# Shaping a nanobody against a Burkholderiaceae ferredoxin

The target is a ferredoxin from the bacterial family Burkholderiaceae. The site of interest spans strands, helices and a loop, and is rich in aromatic and aliphatic side chains, with a few charged ones among them.

Target sequence: MYIILTSKPGQYRSEATDGIEPVEVHDYFYGERHVAVFVVAAIRGDAKVKIVDDDSPTTVNLVPTKFFEHFSSVPDALRSIQDLAGHGHTDARVVRRPAAHAQ

The binder is a 120-residue nanobody with three binding loops, CDR1, CDR2 and CDR3.

Starting sequence: QVQLVESGGGVVQPGRSLRLSCAASGFTVNLKEMGWYRQAPGKQRELVASILIIENYTNYADSVKGRFTISRDNSKNTMYLQMNSLKPEDTAVYYCATTLIFSSHGLYYWGQGTQVTVSS

Residues are numbered sequentially along each chain, not by an antibody scheme. All structures and binding effects described here are computed, and none is measured. Each candidate is made from the template, the best design so far, and compared with it.

## Position 27 in CDR1

What happens on changing the binder's phenylalanine 27 to tyrosine and serine 104 to leucine? The starting design cannot be placed reliably on the target, so neither residue has known contacts. The candidate is predicted to bind worse and is dropped. Its placement is also uncertain, leaving no structural explanation.

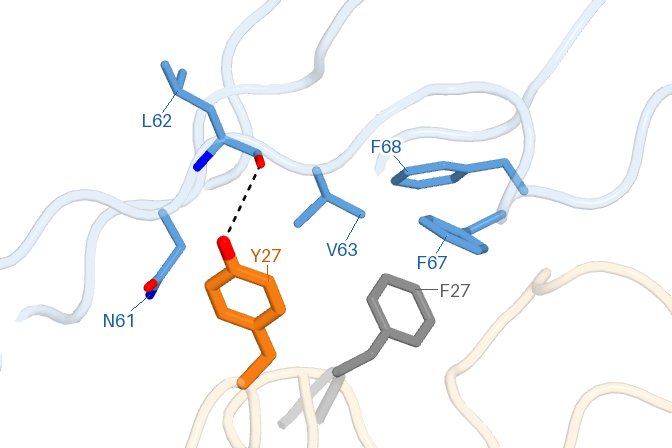
Phenylalanine 27 (gray) to tyrosine (orange), with target residues including Val63, Phe67 and Phe68 in blue. The close-ups each come from a single predicted structure, whose polar contacts are dashed; a bond that most other predictions lack is treated as absent in the text.

What about phenylalanine 27 to valine, made alone in the same starting design? This candidate comes out ahead in the prediction and becomes the template. It has a credible pose, with Val27 resting against the target's Val63. A compact side chain may fit here more easily than a ring.

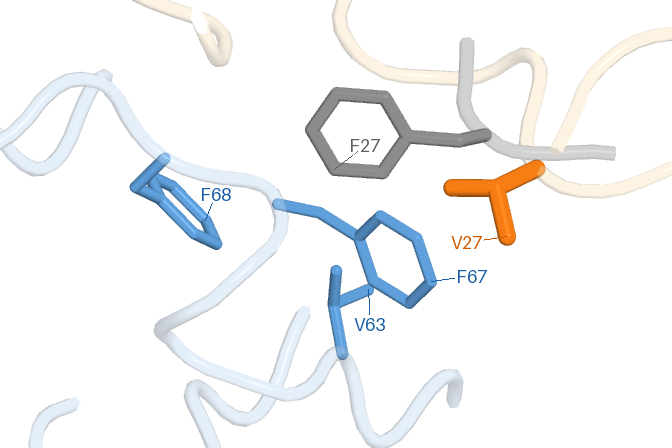
Phenylalanine 27 to valine, with the target's Val63, Phe67 and Phe68.

## CDR2 and CDR3 across the strands and helices

How does the binder respond to changing glutamate 55 to arginine and serine 104 to arginine? Glu55 hydrogen-bonds to the target's Tyr28, lies against Tyr28 and Tyr30, and makes a backbone hydrogen bond to Arg33. Ser104 touches the target's Phe67 and hydrogen-bonds to the backbone of Lys66 and Phe67. The pair falls far behind in the prediction, with no reliable pose. A positive charge near the target's Arg33 could be unfavorable, though neither mutation is isolated.

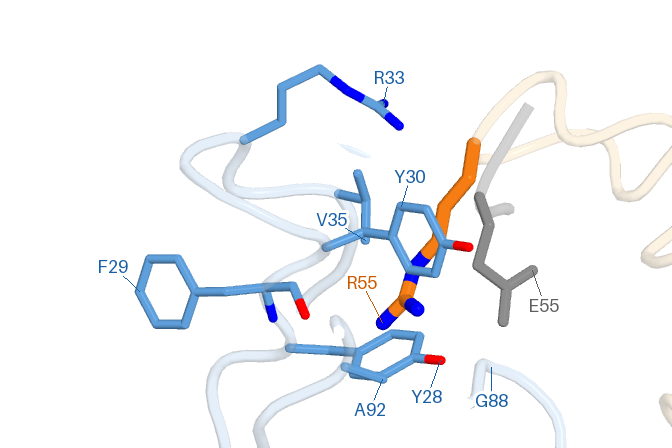
Glutamate 55 to arginine, overlaid on the template's pose, with the target's Tyr28, Tyr30 and Arg33.

What follows from phenylalanine 102 to leucine with serine 103 to aspartate? Phe102 sits among the target's Ile4, Phe38, Ser80, Ile81 and Leu84, while Ser103 only grazes its Phe67, Phe68 and Glu69. Predicted binding is far worse, and the template stays. The candidate cannot be placed with confidence; leucine may underfill the hydrophobic pocket, or aspartate may repel the target's Glu69.

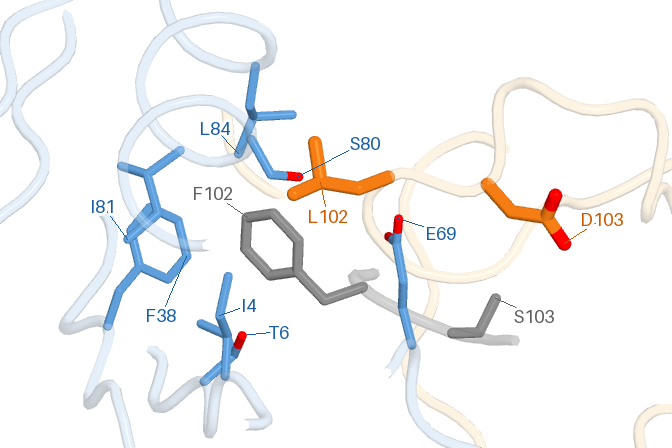
Phenylalanine 102 to leucine and serine 103 to aspartate, overlaid on the template's pose, with the target's Ile4, Phe38, Glu69 and Leu84.

How does isoleucine 54 to leucine fare alongside serine 104 to arginine? Ile54 touches the target's Tyr28 and Val35 and makes a backbone hydrogen bond to Lys8; Ser104 holds the target backbone at Lys66 and Phe67. The candidate is predicted to bind better, and both mutations enter the template.

Leu54 keeps the backbone bond and nestles against the target's Thr6, Lys8, Tyr28, Ala36 and Phe38. Arg104 forms a salt bridge with the target's Glu69, hydrogen-bonds to the His70 backbone and touches Phe71. The binder's Lys32 also reaches the target's Leu84. Either a closer fit to the strands or the new charge pair could contribute.

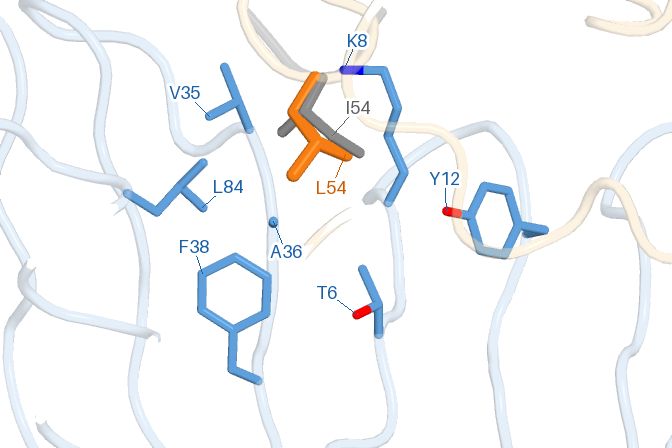
Isoleucine 54 to leucine, with the target's Thr6, Lys8, Ala36 and Phe38.

## Position 55 and the target's tyrosine pair

Where do glutamate 55 to phenylalanine and serine 103 to aspartate lead? Glu55 still engages the target's Tyr28, Tyr30 and Arg33, and Ser103 just brushes its Glu69. This candidate comes out far behind in the prediction and has no dependable pose. Lost hydrogen bonding, added bulk or an acid near the target's Glu69 might be responsible.

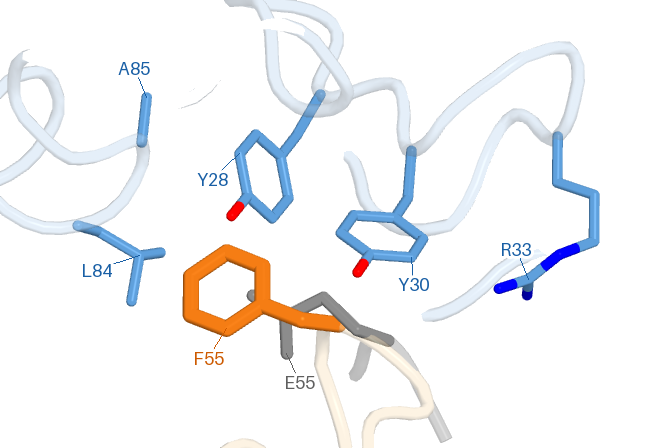
Glutamate 55 to phenylalanine, overlaid on the template's pose, with the target's Tyr28, Tyr30 and Arg33.

What does glutamate 55 to valine do alone? The glutamate offers both packing against the target's tyrosines and hydrogen bonds to its Tyr28 and Arg33. The candidate is predicted to bind worse. Val55 touches both tyrosines and the target's Val35 but makes neither bond. The binder's Val27 gains the target's Asn61 and Val63, and its Val29 gains Asp53. Extra packing apparently does not replace the polar contacts.

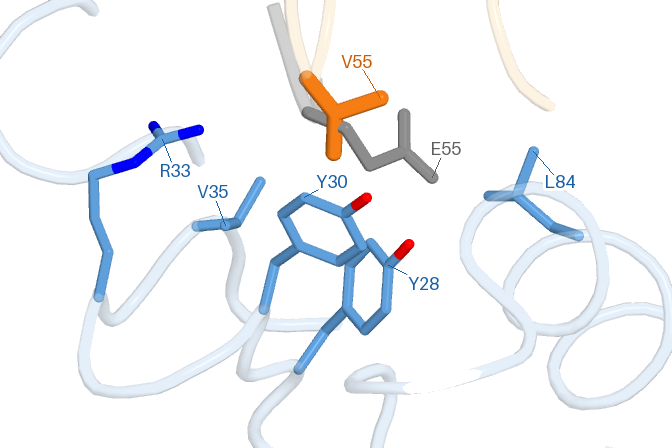
Glutamate 55 to valine, with the target's Tyr28, Tyr30, Arg33 and Val35.

What if valine 27 to tyrosine accompanies glutamate 55 to methionine? In this template Val27 leans on the target's Phe67, and Glu55 bonds to its Tyr28 and Arg33. The prediction puts the pair far behind. Tyr27 meets the target's Asn61, while Met55 touches its Tyr28 and Gly88 without hydrogen bonding. The binder's Leu54 loses the target's Tyr28. New contacts, including a hydrogen bond from the binder's His105 to the target's Glu69, seem unable to compensate.

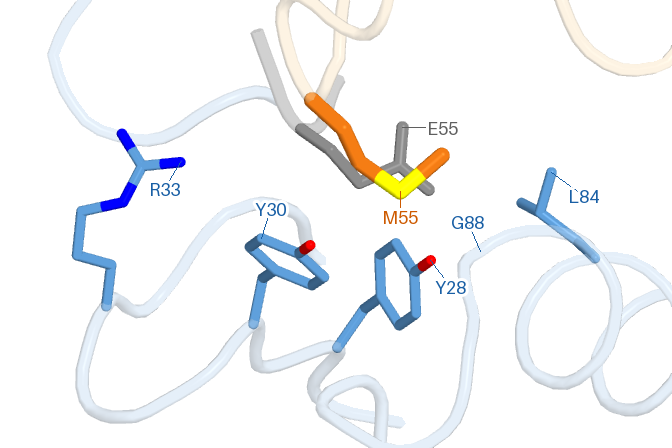
Glutamate 55 to methionine, with the target's Tyr28, Tyr30 and Gly88.

How does valine 29 to tyrosine combine with glutamate 55 to valine? Val29 touches the target's Ile51 and makes a backbone hydrogen bond to Tyr12, while Glu55 lies at the tyrosine pair. This candidate is predicted to bind far worse. Tyr29 keeps those contacts and adds packing on the target's Tyr12, but Val55 again lacks glutamate's hydrogen bonds. Since Val55 alone costs less, the ring at 29 probably adds a penalty that its contacts do not explain.

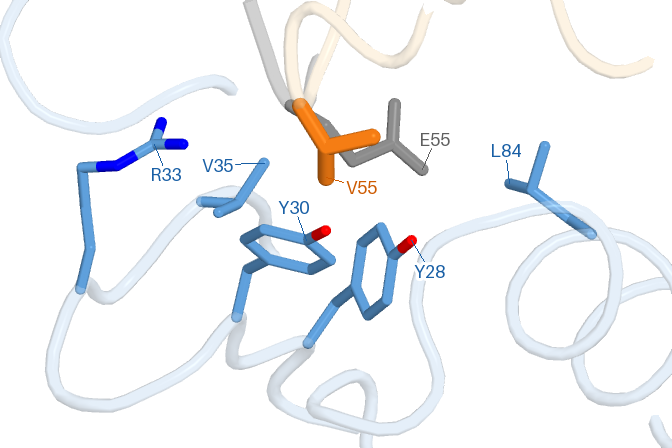
Glutamate 55 to valine, with the target's Tyr28, Tyr30, Val35 and Leu84.

And valine 29 to tyrosine with glutamate 55 to threonine? Again, Val29 starts at the target's Tyr12 and Ile51, and Glu55 at its Tyr28, Tyr30 and Arg33. The candidate comes out behind in the prediction, so the template keeps Val29 and Glu55. Tyr29 touches the target's Ile51 and Val63 but loses the bond to Tyr12. Thr55 lacks the bond to the target's Tyr28, yet retains the tyrosine packing and the backbone bond to Arg33. That bond may be why the loss is smaller than with valine.

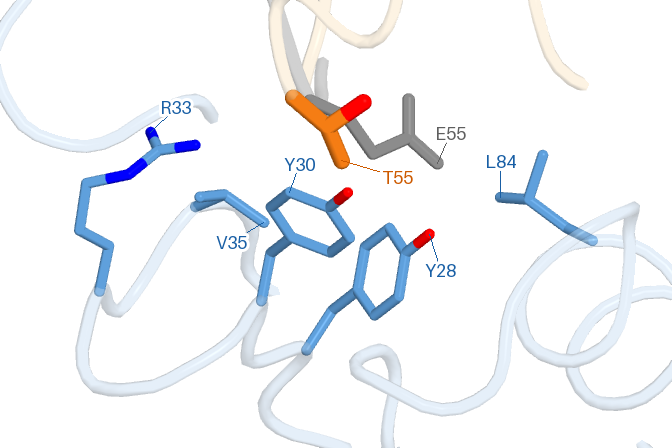
Glutamate 55 to threonine, with the target's Tyr28, Tyr30 and Arg33.

## The hydrophobic pocket and its surroundings

Does changing arginine 104 to lysine matter? Arg104 pairs with the target's Glu69 and contacts its His70 backbone and Phe71. Predicted binding is about the same, and the template keeps arginine. Lys104 instead lies against the target's Phe67, their backbones hydrogen-bonded, and the binder's Lys32 leaves the target's Leu84. The salt bridge therefore seems dispensable.

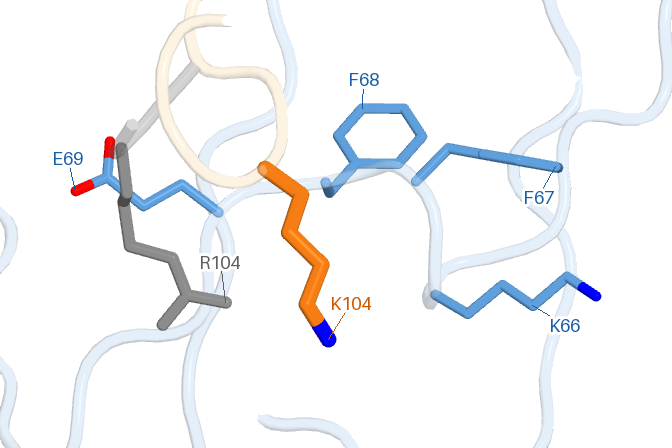
Arginine 104 to lysine, with the template overlaid on the new pose beside the target's Lys66, Phe67, Phe68 and Glu69.

What comes of glutamate 55 to valine with tyrosine 57 to isoleucine? Glu55 bonds to the target's Tyr28 and Arg33, whereas Tyr57 scarcely reaches its Tyr30. The candidate is predicted to bind worse and is set aside. Ile57 rests on the target's Tyr30 and Val55 on both tyrosines, while the binder's Asn30 replaces Val29 against the target's Ile51. The missing hydrogen bonds at 55 are again a likely cost.

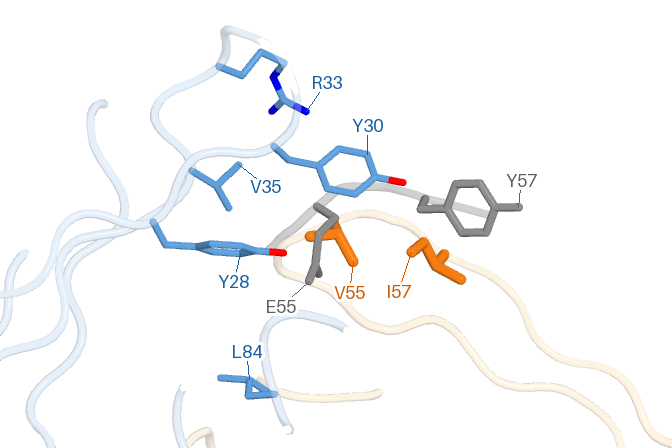
Glutamate 55 to valine and tyrosine 57 to isoleucine, with the target's Tyr28, Tyr30 and Arg33.

What is the effect of phenylalanine 102 to glutamine? The ring occupies the pocket formed by the target's Ile4, Phe38, Ser80, Ile81 and Leu84. This single mutation lands far behind in the prediction. Gln102 touches the target's Ile4 and Phe68 and hydrogen-bonds to Thr6 and the Glu69 backbone, while the binder's Ile101 loses the target's Phe38. Polar bonds appear to be a poor exchange for burying the ring.

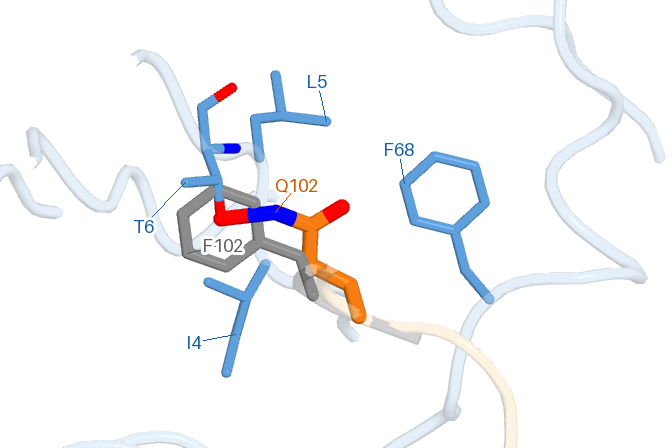
Phenylalanine 102 to glutamine, with the template overlaid on the new pose beside the target's Ile4, Thr6 and Phe68.

How does valine 29 to serine compare? Val29 packs against the target's Ile51 and makes a backbone bond to Tyr12. The prediction has the two designs roughly level, and valine stays. Ser29 simply touches the target's Tyr12. The binder's Leu52 and Tyr57 gain the target's His89, and its Lys32 loses Leu84. Valine's contacts may be minor, or offset by the new ones.

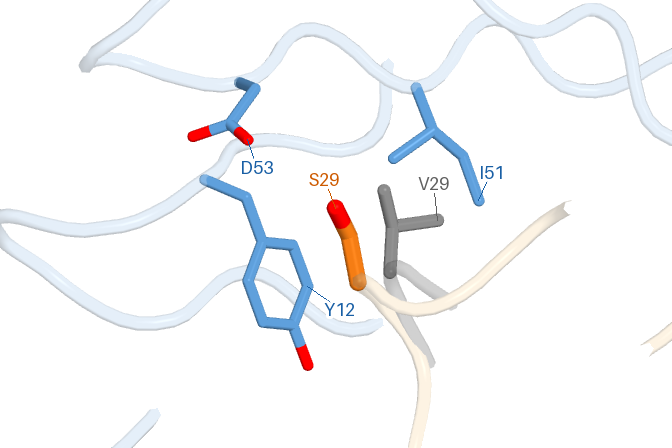
Valine 29 to serine, with the template overlaid on the new pose beside the target's Tyr12, Ile51 and Asp53.

What do asparagine 56 to aspartate and isoleucine 101 to leucine do together? Asn56 has no lasting target contact, and Ile101 touches the target's Phe38 and Leu84. The candidate comes out ahead in the prediction and becomes the template. Asp56 forms a salt bridge with the target's Lys8, and Leu101 lies against its Thr6 and Leu84. The charge pair is a plausible reason, but its effect cannot be separated from the repacking.

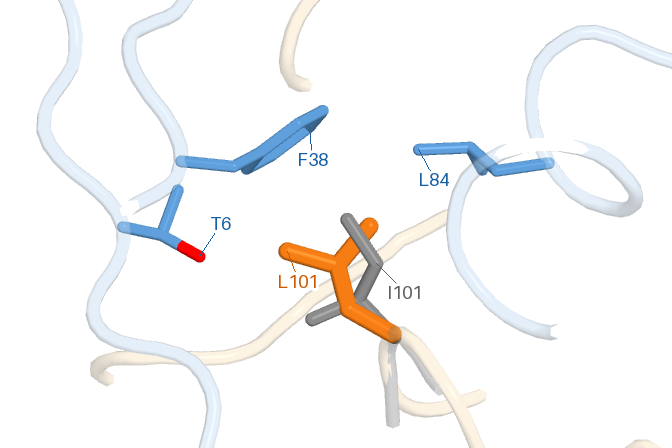
Isoleucine 101 to leucine, with the target's Thr6, Phe38 and Leu84.

How does this template respond to phenylalanine 102 to serine? Phe102 still sits among the target's Ile4, Phe38, Ser80, Ile81 and Leu84. Predicted binding is worse, so the ring stays. Ser102 hydrogen-bonds to the target's Glu69, and the pose shifts. The binder's Val29 loses its bond to the target's Tyr12, while the binder's Asn30 trades packing on Phe68 for bonds to Thr6 and the Ile4 backbone. The ring probably helps set the whole binder's position.

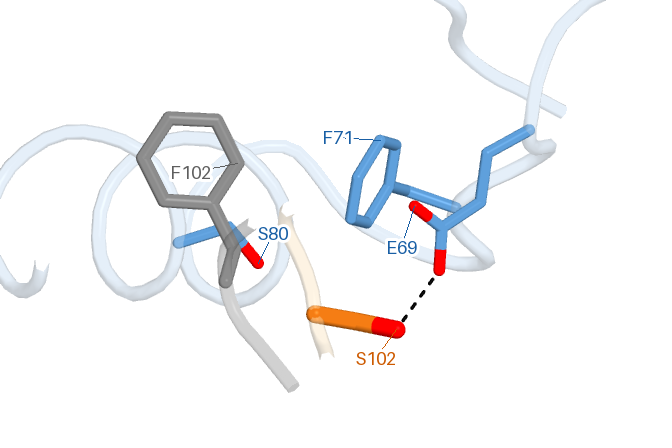
Phenylalanine 102 to serine, with the template overlaid on the new pose beside the target's Glu69, Phe71 and Ser80.

What about asparagine 30 to arginine with phenylalanine 102 to leucine? The binder's Asn30 rests on the target's Phe68, and Phe102 fills the pocket. This pair comes out behind in the prediction. Arg30 touches the target's Tyr12 and forms a salt bridge with Asp53. Leu102 keeps the pocket's hydrophobic partners and makes a backbone bond to the target's Ser80. Nearby, the binder's Gln1 and Val27 give way to its Thr28 and Val29 at the target's Phe67. Either this rearrangement or looser pocket filling could explain the loss.

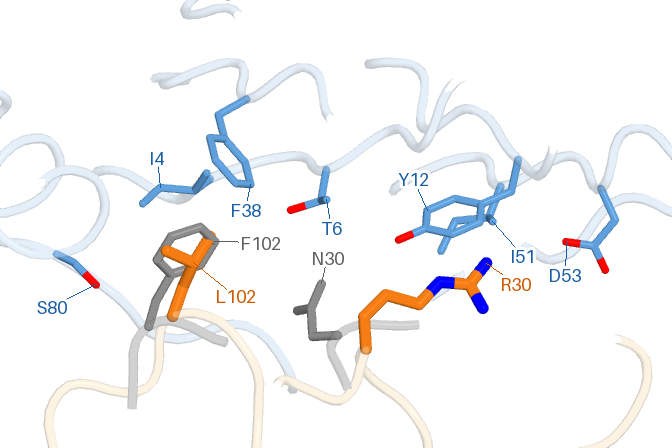
Phenylalanine 102 to leucine and asparagine 30 to arginine, with the target's Ile4, Tyr12, Phe38, Asp53 and Ser80.

## The whole interface

The best design carries phenylalanine 27 to valine, isoleucine 54 to leucine, asparagine 56 to aspartate, isoleucine 101 to leucine and serine 104 to arginine. It is predicted to bind far better than the start, with a confidently modelled interface.

Its sequence: QVQLVESGGGVVQPGRSLRLSCAASGVTVNLKEMGWYRQAPGKQRELVASILILEDYTNYADSVKGRFTISRDNSKNTMYLQMNSLKPEDTAVYYCATTLLFSRHGLYYWGQGTQVTVSS

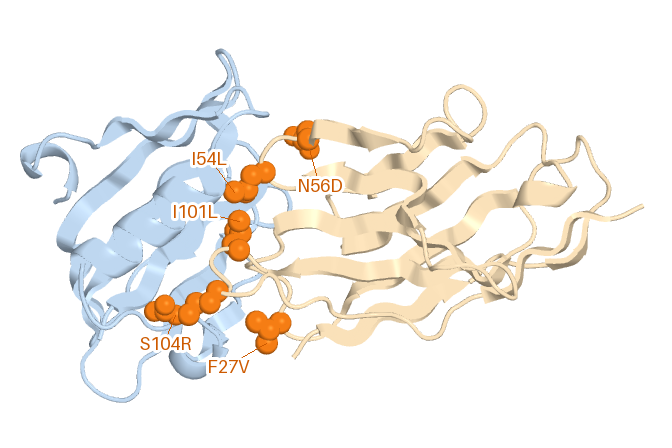
The whole complex, with the target pale blue, the binder pale orange and side chains that differ from the start as orange spheres.

The predictions favor two anchors on the binder. Phe102 supplies a large hydrophobic ring for the pocket around the target's Ile4, Phe38, Ile81 and Leu84. Glu55 both packs and hydrogen-bonds at the target's tyrosine pair. Every candidate that replaces either is predicted to bind worse.

Around these, the predictions favor a compact valine at binder position 27, leucines at 54 and 101, and an acid at 56 facing the target's Lys8, though only the valine is tested alone. They are more permissive at 104, where lysine matches arginine, and at 29, where serine matches valine.

They disfavor polar replacements at 102 and purely hydrophobic ones at 55. Aromatic rings at 27 or 29 and aspartate at 103 also look best avoided, on evidence drawn mostly from paired mutations.